User: My starting design is a 90-residue minibinder against a YCII-related domain-containing protein. How does it sit on the target?

Target: MTQSFFLIQYVQTGSNALREEKRGEHIAYRKGLGEALALAGPLLDDEGRPVGSVIILAAGSKADADRLATGDPFVEAGLLALESIKPMRIAAMVPPRP

Starting design: GNKAYATPQLSNTGKLIFIRVSPREAISDAKVDKVIEEAAKKFGKNLSAKRSDFVNYFIVKFKFDKDDKLSYEEKEKIGEKIAREFAAKL

Here is the predicted structure of the unmutated complex.
């Protein structure tokens, strides 16, 4: 059966200091997604500072993807605003290198 | 209070306001389109809305010009003004 993926983009709406303060809760949320989480990371400006976030998430529907994406403690804290959810297919992926 | 259905959030870059609009009752696509059109006339080309990506709400965006001279507080007031427009009409 074909697995459904969703590209989810957020804009950061809170300070980087608050983001760092809440980082542990966010990491626990990501770990709780388990194998559903195909990719996650901050979006950065040209100076390397966080300005948003992206995830690629396996889900059974856009409604499920929305529910999982808005369950992020960063969203509840007002640090991230959900910008878009787009269905997608993963054609290629190369793991990040140290 | 009543603003739980239209909450503005200013991006940390100060370039974008995002407003999540959650109508209190079922609203037709036609009425949503009309409210968006009226808001665009009032707030100009920098306002846009996107309803097709979400189930029970839609997102209104307002973009500030790249070289704007507005303070954080002025931008928050603009966001609140836009949010009140949608809350009042929906």
């Amino acid at each position: 059966m074909t697995q459904s993926f969703f590209l989810i983009q957020y804009v950061q709406t809170g300070s980087n200091a608050l983001r760092e303060e809440k980082r542990g809760e966010h990491i626990a949320y990501r770990k709780g997604l388990g194998e559903a989480l195909a990719l996650a990371g901050p979006l950065l400006d040209d100076e390397g500072r966080p300005v948003g976030s992206v995830i690629i998430l396996a889900a059974g529907s856009k409604a499920d993807a929305d529910r999982l994406a808005t369950g992020d403690p960063f969203v509840e804290a007002g640090l991230l605003a959900l910008e878009s959810i787009k269905p997608m297919r993963i054609a290629a992926m190369v793991p990040p290198r140290p | 209070g009543n603003k739980a259905y239209a909450t503005p959030q200013l991006s940390n870059t100060g370039k974008l306001i995002f407003i999540r609009v959650s109508p209190r009752e079922a609203i037709s696509d036609a009425k949503v389109d009309k409210v968006i059109e009226e808001a665009a006339k009032k707030f100009g080309k920098n306002l846009s809305a996107k309803r097709s990506d979400f189930v029970n709400y839609f997102i209104v965006k307002f973009k500030f010009d790249k070289d704007d001279k507005l303070s954080y507080e002025e931008k928050e007031k603009i966001g609140e003004k836009i949010a009140r427009e949608f809350a009042a009409k929906l």

Advisor: It engages through its strands and loops. Binder N12 pairs backbones with target Q12, and binder Q9 hydrogen-bonds to target T13. Binder F18 rests against target V11, A81 and E83, and binder F54 against target L82 and I85, with salt bridges adding to the interface. These structures, and every verdict on binding, are computed rather than measured. Each mutant is compared with the reference, the best design so far.

User: Is the mutant with Q to L at position 9, F to G at 18 and K to H at 50 better, worse or the same?

Advisor: Predicted worse, with no reliable placement on the target. Glycine removes the ring that covers target V11 and A81, a plausible cost, though the three mutations cannot be separated.

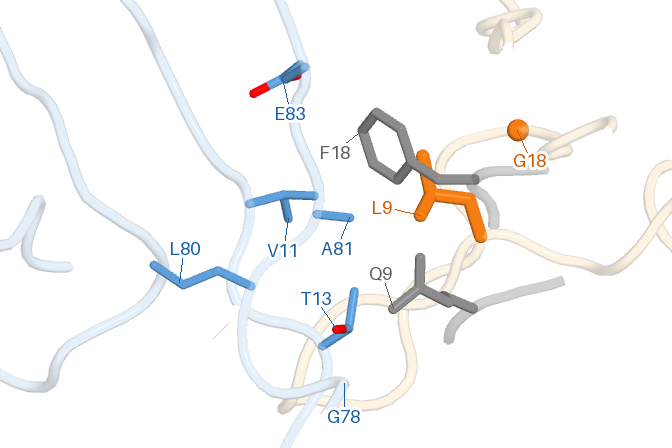
Q to L at 9 and F to G at 18, old side chains gray and new orange, near target V11, T13 and A81 in blue. Dashes in these pictures mark polar contacts in a single prediction; some don't hold up in repeat predictions, and the text doesn't count them.

User: Do N to K at position 12, F to N at 54 and K to E at 81 make a better or worse binder?

Advisor: A worse one in the prediction, which settles on no clear arrangement. Binder N12's hydrogen bond to the target P50 backbone is at risk, and polar asparagine probably suits target L82 and I85 poorly.

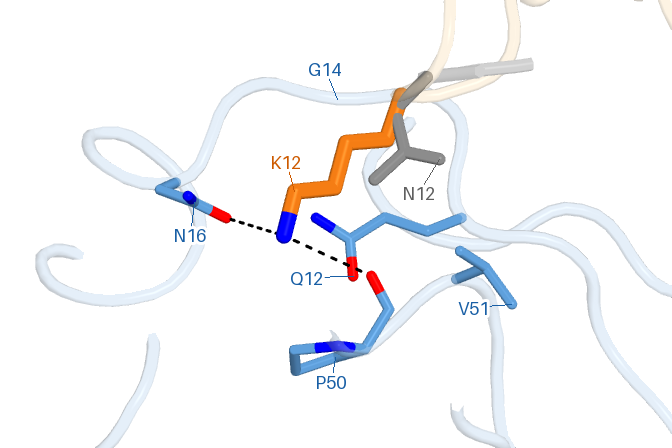
N to K at 12, near target Q12 and P50.

User: With S to M at position 11, D to F at 53 and F to W at 54, would binding strengthen?

Advisor: No, it is expected to weaken. The new contacts are uncertain, but phenylalanine cannot keep binder D53's salt bridges to target K62 and K86, and tryptophan may crowd its site.

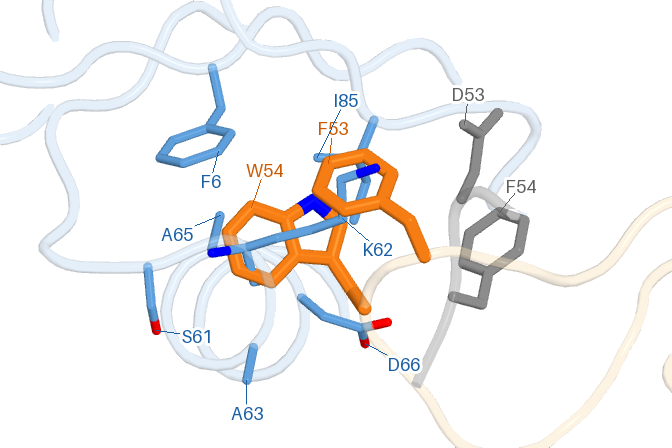
D to F at 53 and F to W at 54, overlaid on the reference pose near target K62 and I85.

User: How does Y to S at position 5, with Q to N at 9 and S to P at 11, compare?

Advisor: It is computed to be worse, without a dependable pose. Asparagine may fall short of target T13, and proline could distort the backbone beside binder N12.

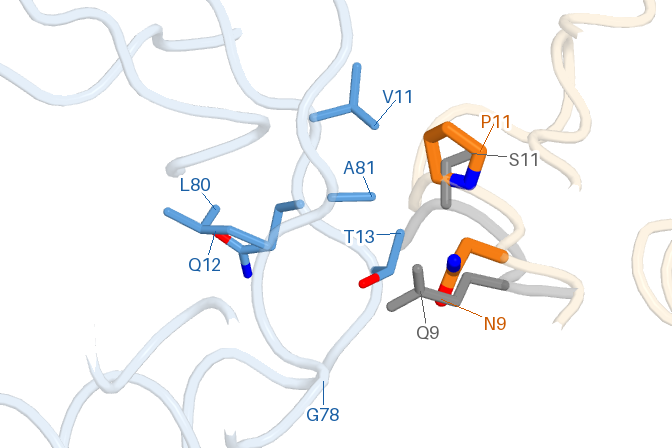
Q to N at 9 and S to P at 11, near target Q12 and T13.

User: Is the binder better or worse with N to K at position 12, F to Y at 18 and V to D at 55?

Advisor: Worse, as modelled, and its placement is unresolved. Binder V55 normally lies against target A63, where aspartate might be repelled by nearby target D66.

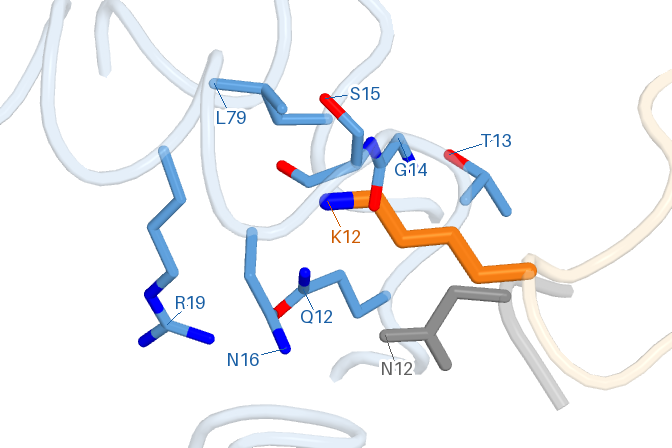
N to K at 12, overlaid on the reference pose near target Q12 and N16.

User: Would Q to H at position 9, N to L at 12 and D to E at 53 tighten binding?

Advisor: No, predicted binding weakens, and no clear pose emerges. Glutamate keeps the charge, but leucine lacks the amide that binder N12 offers the target P50 backbone, which may matter.

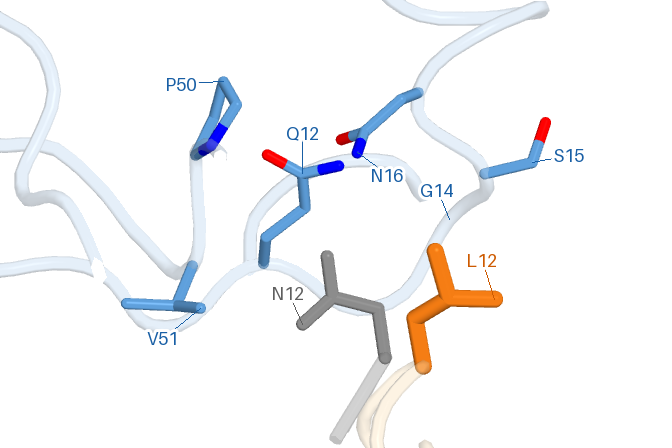
N to L at 12, overlaid on the reference pose near target Q12 and P50.

User: Is L to E at position 10, with K to M at 50 and F to L at 54, better, worse or the same?

Advisor: Worse by prediction, with the docking left uncertain. Binder L10 only grazes target T13, while leucine at 54 may cover target L82 and I85 less fully than the ring.

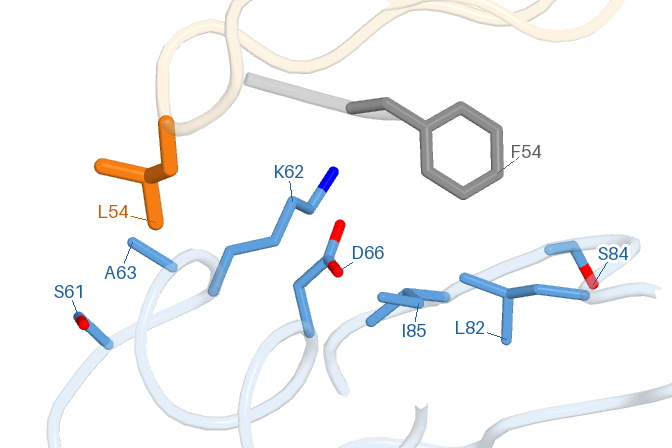
F to L at 54, overlaid on the reference pose near target L82 and I85.

User: Do F to L at position 18, Y to F at 57 and K to A at 61 help or hurt?

Advisor: They hurt predicted binding. There is no trustworthy pose to inspect, but the mutations remove the hydroxyl that bonds to target D66 and the charge that pairs with target E83.

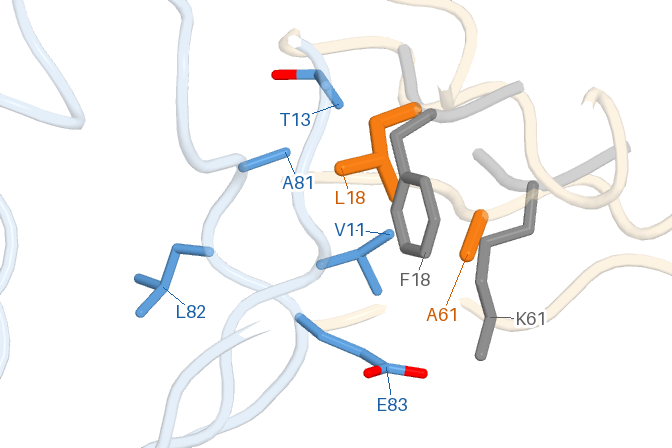
F to L at 18 and K to A at 61, overlaid on the reference pose near target V11 and E83.

User: If the binder carries N to F at position 12, K to Q at 50 and V to K at 55, does it bind more strongly?

Advisor: No, it is modelled as weaker, with no settled orientation. Possibly the ring fits poorly where asparagine hydrogen-bonds, or lysine replaces valine badly against target A63.

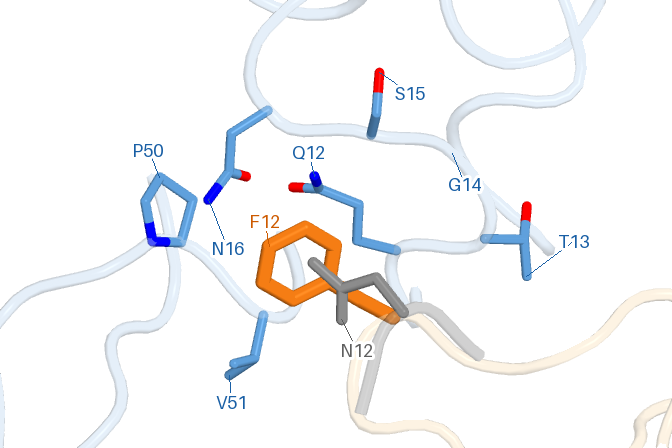
N to F at 12, overlaid on the reference pose near target Q12 and P50.

User: Where do S to E at position 52, D to E at 53 and Y to H at 57 leave it?

Advisor: Below the reference in predicted binding, its contacts undetermined. The longer acid at 53 might misalign the salt bridges to target K62 and K86, but the cause is unclear.

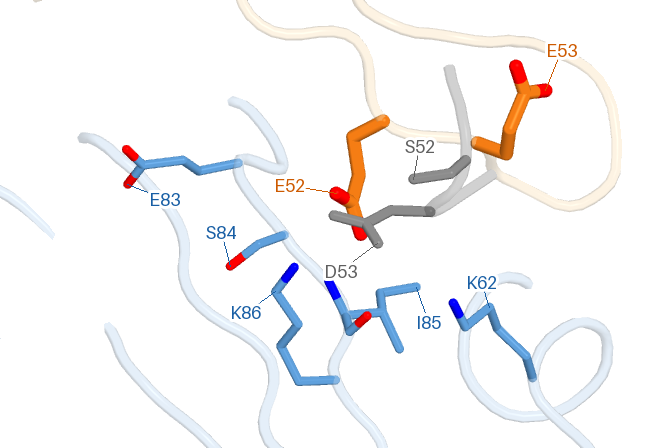
S to E at 52 and D to E at 53, overlaid on the reference pose near target K62 and K86.

User: Do L to N at position 10, K to E at 50 and S to N at 52 give a better or worse binder?

Advisor: A worse one, computationally, lacking a convincing pose. The old contacts do not explain it: binder K50 sits near the like-charged target K86, and the other two hardly reach the target. The starting design remains the reference.

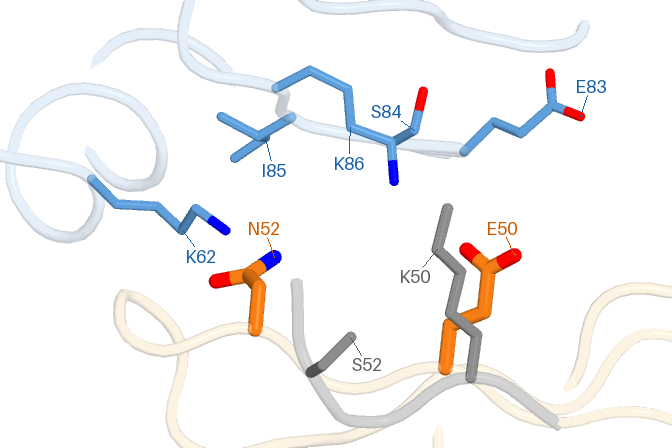
K to E at 50 and S to N at 52, overlaid on the reference pose near target K62 and K86.

User: Would Y to V at position 5, Q to L at 9 and S to A at 11 strengthen binding?

Advisor: Yes, predicted binding gets far stronger, and this becomes the reference. Binder L9 gives up the hydrogen bond to target T13 but nestles against target T13, G78 and A81, suggesting this patch welcomes a nonpolar side chain. Binder V5 makes no lasting contact, and A11 only brushes the target.

Elsewhere, binder R20 gains a hydrogen bond to the target V75 backbone. Target D66 loses its bond to binder Y57 but gains one to the binder V55 backbone, plus packing from binder F54. Binder F18 leaves target E83, and binder K50 is no longer near target K86. No single mutation earns the credit, and L9 also appears in the first, weaker mutant.

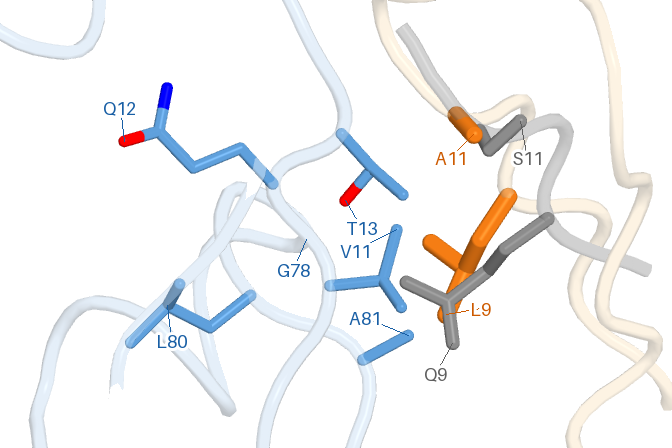
Q to L at 9 and S to A at 11, near target T13, G78 and A81.

User: Is L to V at position 9, with A to I at 11 and R to K at 20, better, worse or the same?

Advisor: Predicted far worse, with no reliable docking. Valine may be too short to span target T13, G78 and A81, and lysine may not reproduce arginine's bond to target V75.

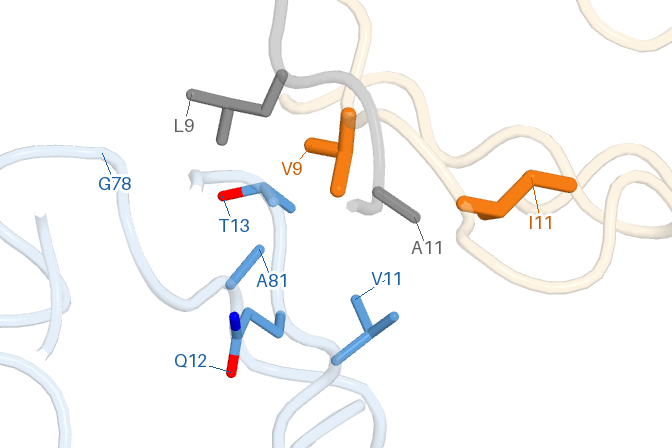
L to V at 9 and A to I at 11, near target T13, G78 and A81.

User: Do Y to H at position 57, I to M at 59 and D to S at 65 make a better or worse binder?

Advisor: A better one, as predicted, and all three carry forward. Binder H57 only skims target T70 and L82, where tyrosine leans on T70. Position 59 shifts its packing from target L82 to A81, while 65 has no stable contact either way. Binder N12 gains a hydrogen bond to target Q12, so the benefit may come from subtly better seating.

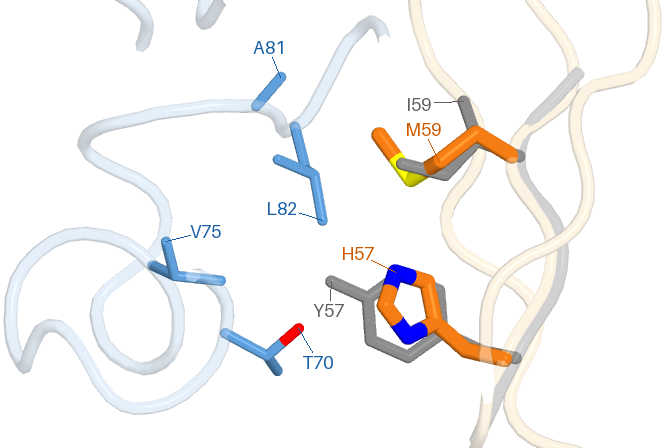
Y to H at 57 and I to M at 59, near target T70, A81 and L82.

User: With F to T at position 18, F to H at 54 and K to R at 61, would binding get stronger?

Advisor: No, it is expected to weaken sharply, and its placement becomes doubtful. Both phenylalanines turn more polar, probably a poor match for target V11, A81, L82 and I85. Arginine at least keeps the charge suited to target E83.

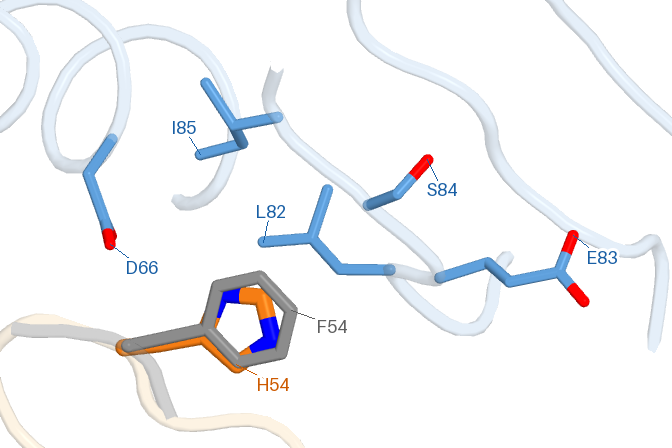
F to H at 54, overlaid on the reference pose near target L82 and I85.

User: How do S to K at position 22, E to A at 37 and A to L at 40 compare with the reference?

Advisor: About the same in predicted binding, so they are not kept. Binder K22 adds a salt bridge to target E76, binder F54 loses touch with target S84, and 37 and 40 make no steady contact. A salt bridge may add little when water competes for its charges.

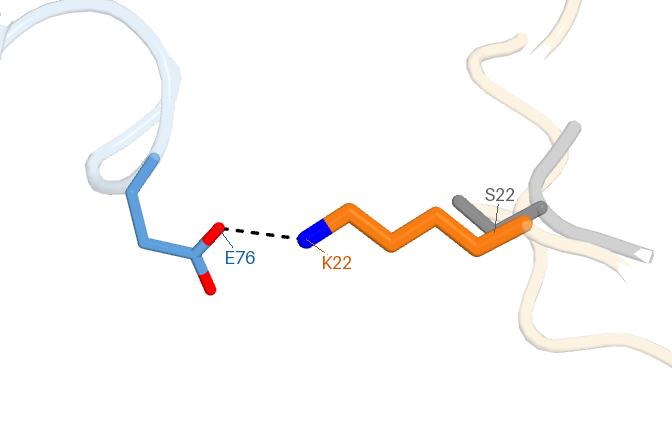
S to K at 22, near target E76.

User: Is the binder better or worse with L to E at position 9, N to K at 12 and H to Y at 57?

Advisor: Much worse, as modelled. Binder E9 still meets target T13 and G78 but loses A81. Binder K12 keeps its backbone pairing and packing with target Q12, yet loses the additional hydrogen bonds to target Q12 and P50. Binder Y57 regains target T70, while binder R20 releases target V75. The lost bonds and a charge beside a nonpolar patch are likely costs.

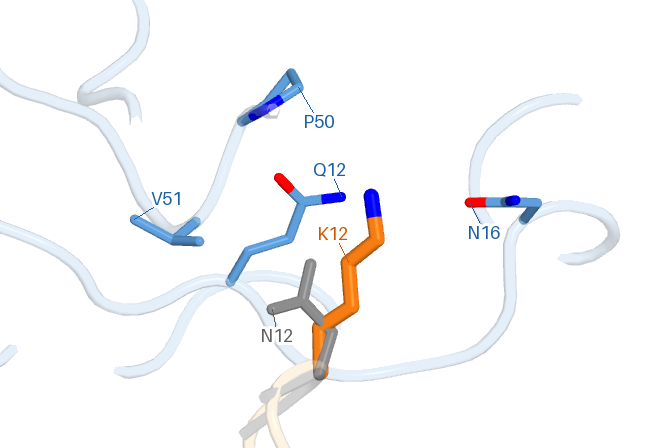
N to K at 12, near target Q12 and P50.

User: Would L to F at position 10, F to L at 18 and F to V at 54 strengthen binding?

Advisor: No, computed binding falls steeply, with no credible pose. Binder L10 touches the target only lightly. Positions 18 and 54 stay nonpolar but shrink, hinting that ring size and shape matter too.

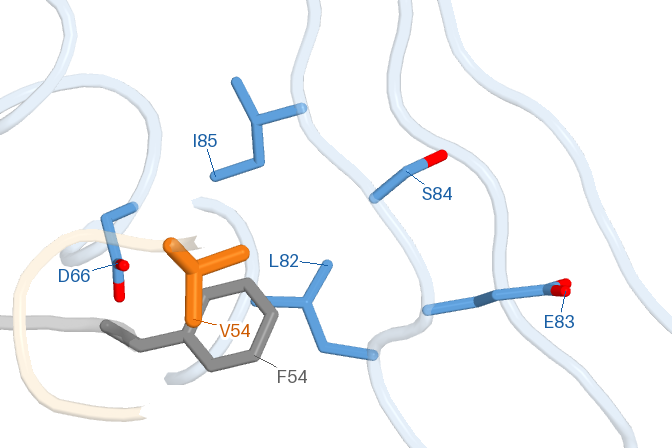
F to V at 54, near target D66, L82 and I85.

User: Which design is best overall?

Advisor: The one carrying V5, L9, A11, H57, M59 and S65, predicted to bind far better than the start, with a confidently modelled interface.

Final design: GNKAVATPLLANTGKLIFIRVSPREAISDAKVDKVIEEAAKKFGKNLSAKRSDFVNHFMVKFKFSKDDKLSYEEKEKIGEKIAREFAAKL

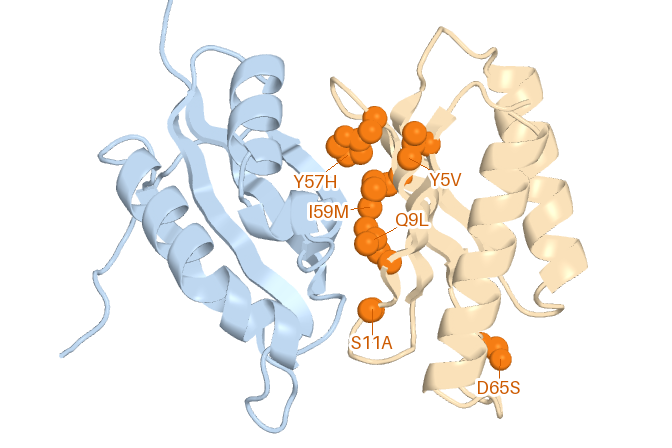
The final complex, target pale blue and binder pale orange, with side chains that differ from the start as orange spheres.

User: What does this target want from a binder?

Advisor: The predictions favor nonpolar cover for its strands: leucine at binder position 9 against target T13, G78 and A81, phenylalanine at 18 on target V11 and A81, methionine at 59 on target A81, and phenylalanine at 54 across target D66, L82, S84 and I85. Binder V55 adds packing on target A63 and D66, and binder T13 on target V51.

They also favor well-placed polar partners: asparagine at 12 for target Q12 and the P50 backbone, arginine at 20 for the target V75 backbone, and lysine at 61 for target E83.

Because the mutations come in groups, each preference is an inference. Still, every mutant replacing binder N12, F18 or F54 is predicted worse, so avoid disturbing those, and be wary of charge at 9 or 55 and of shortening L9.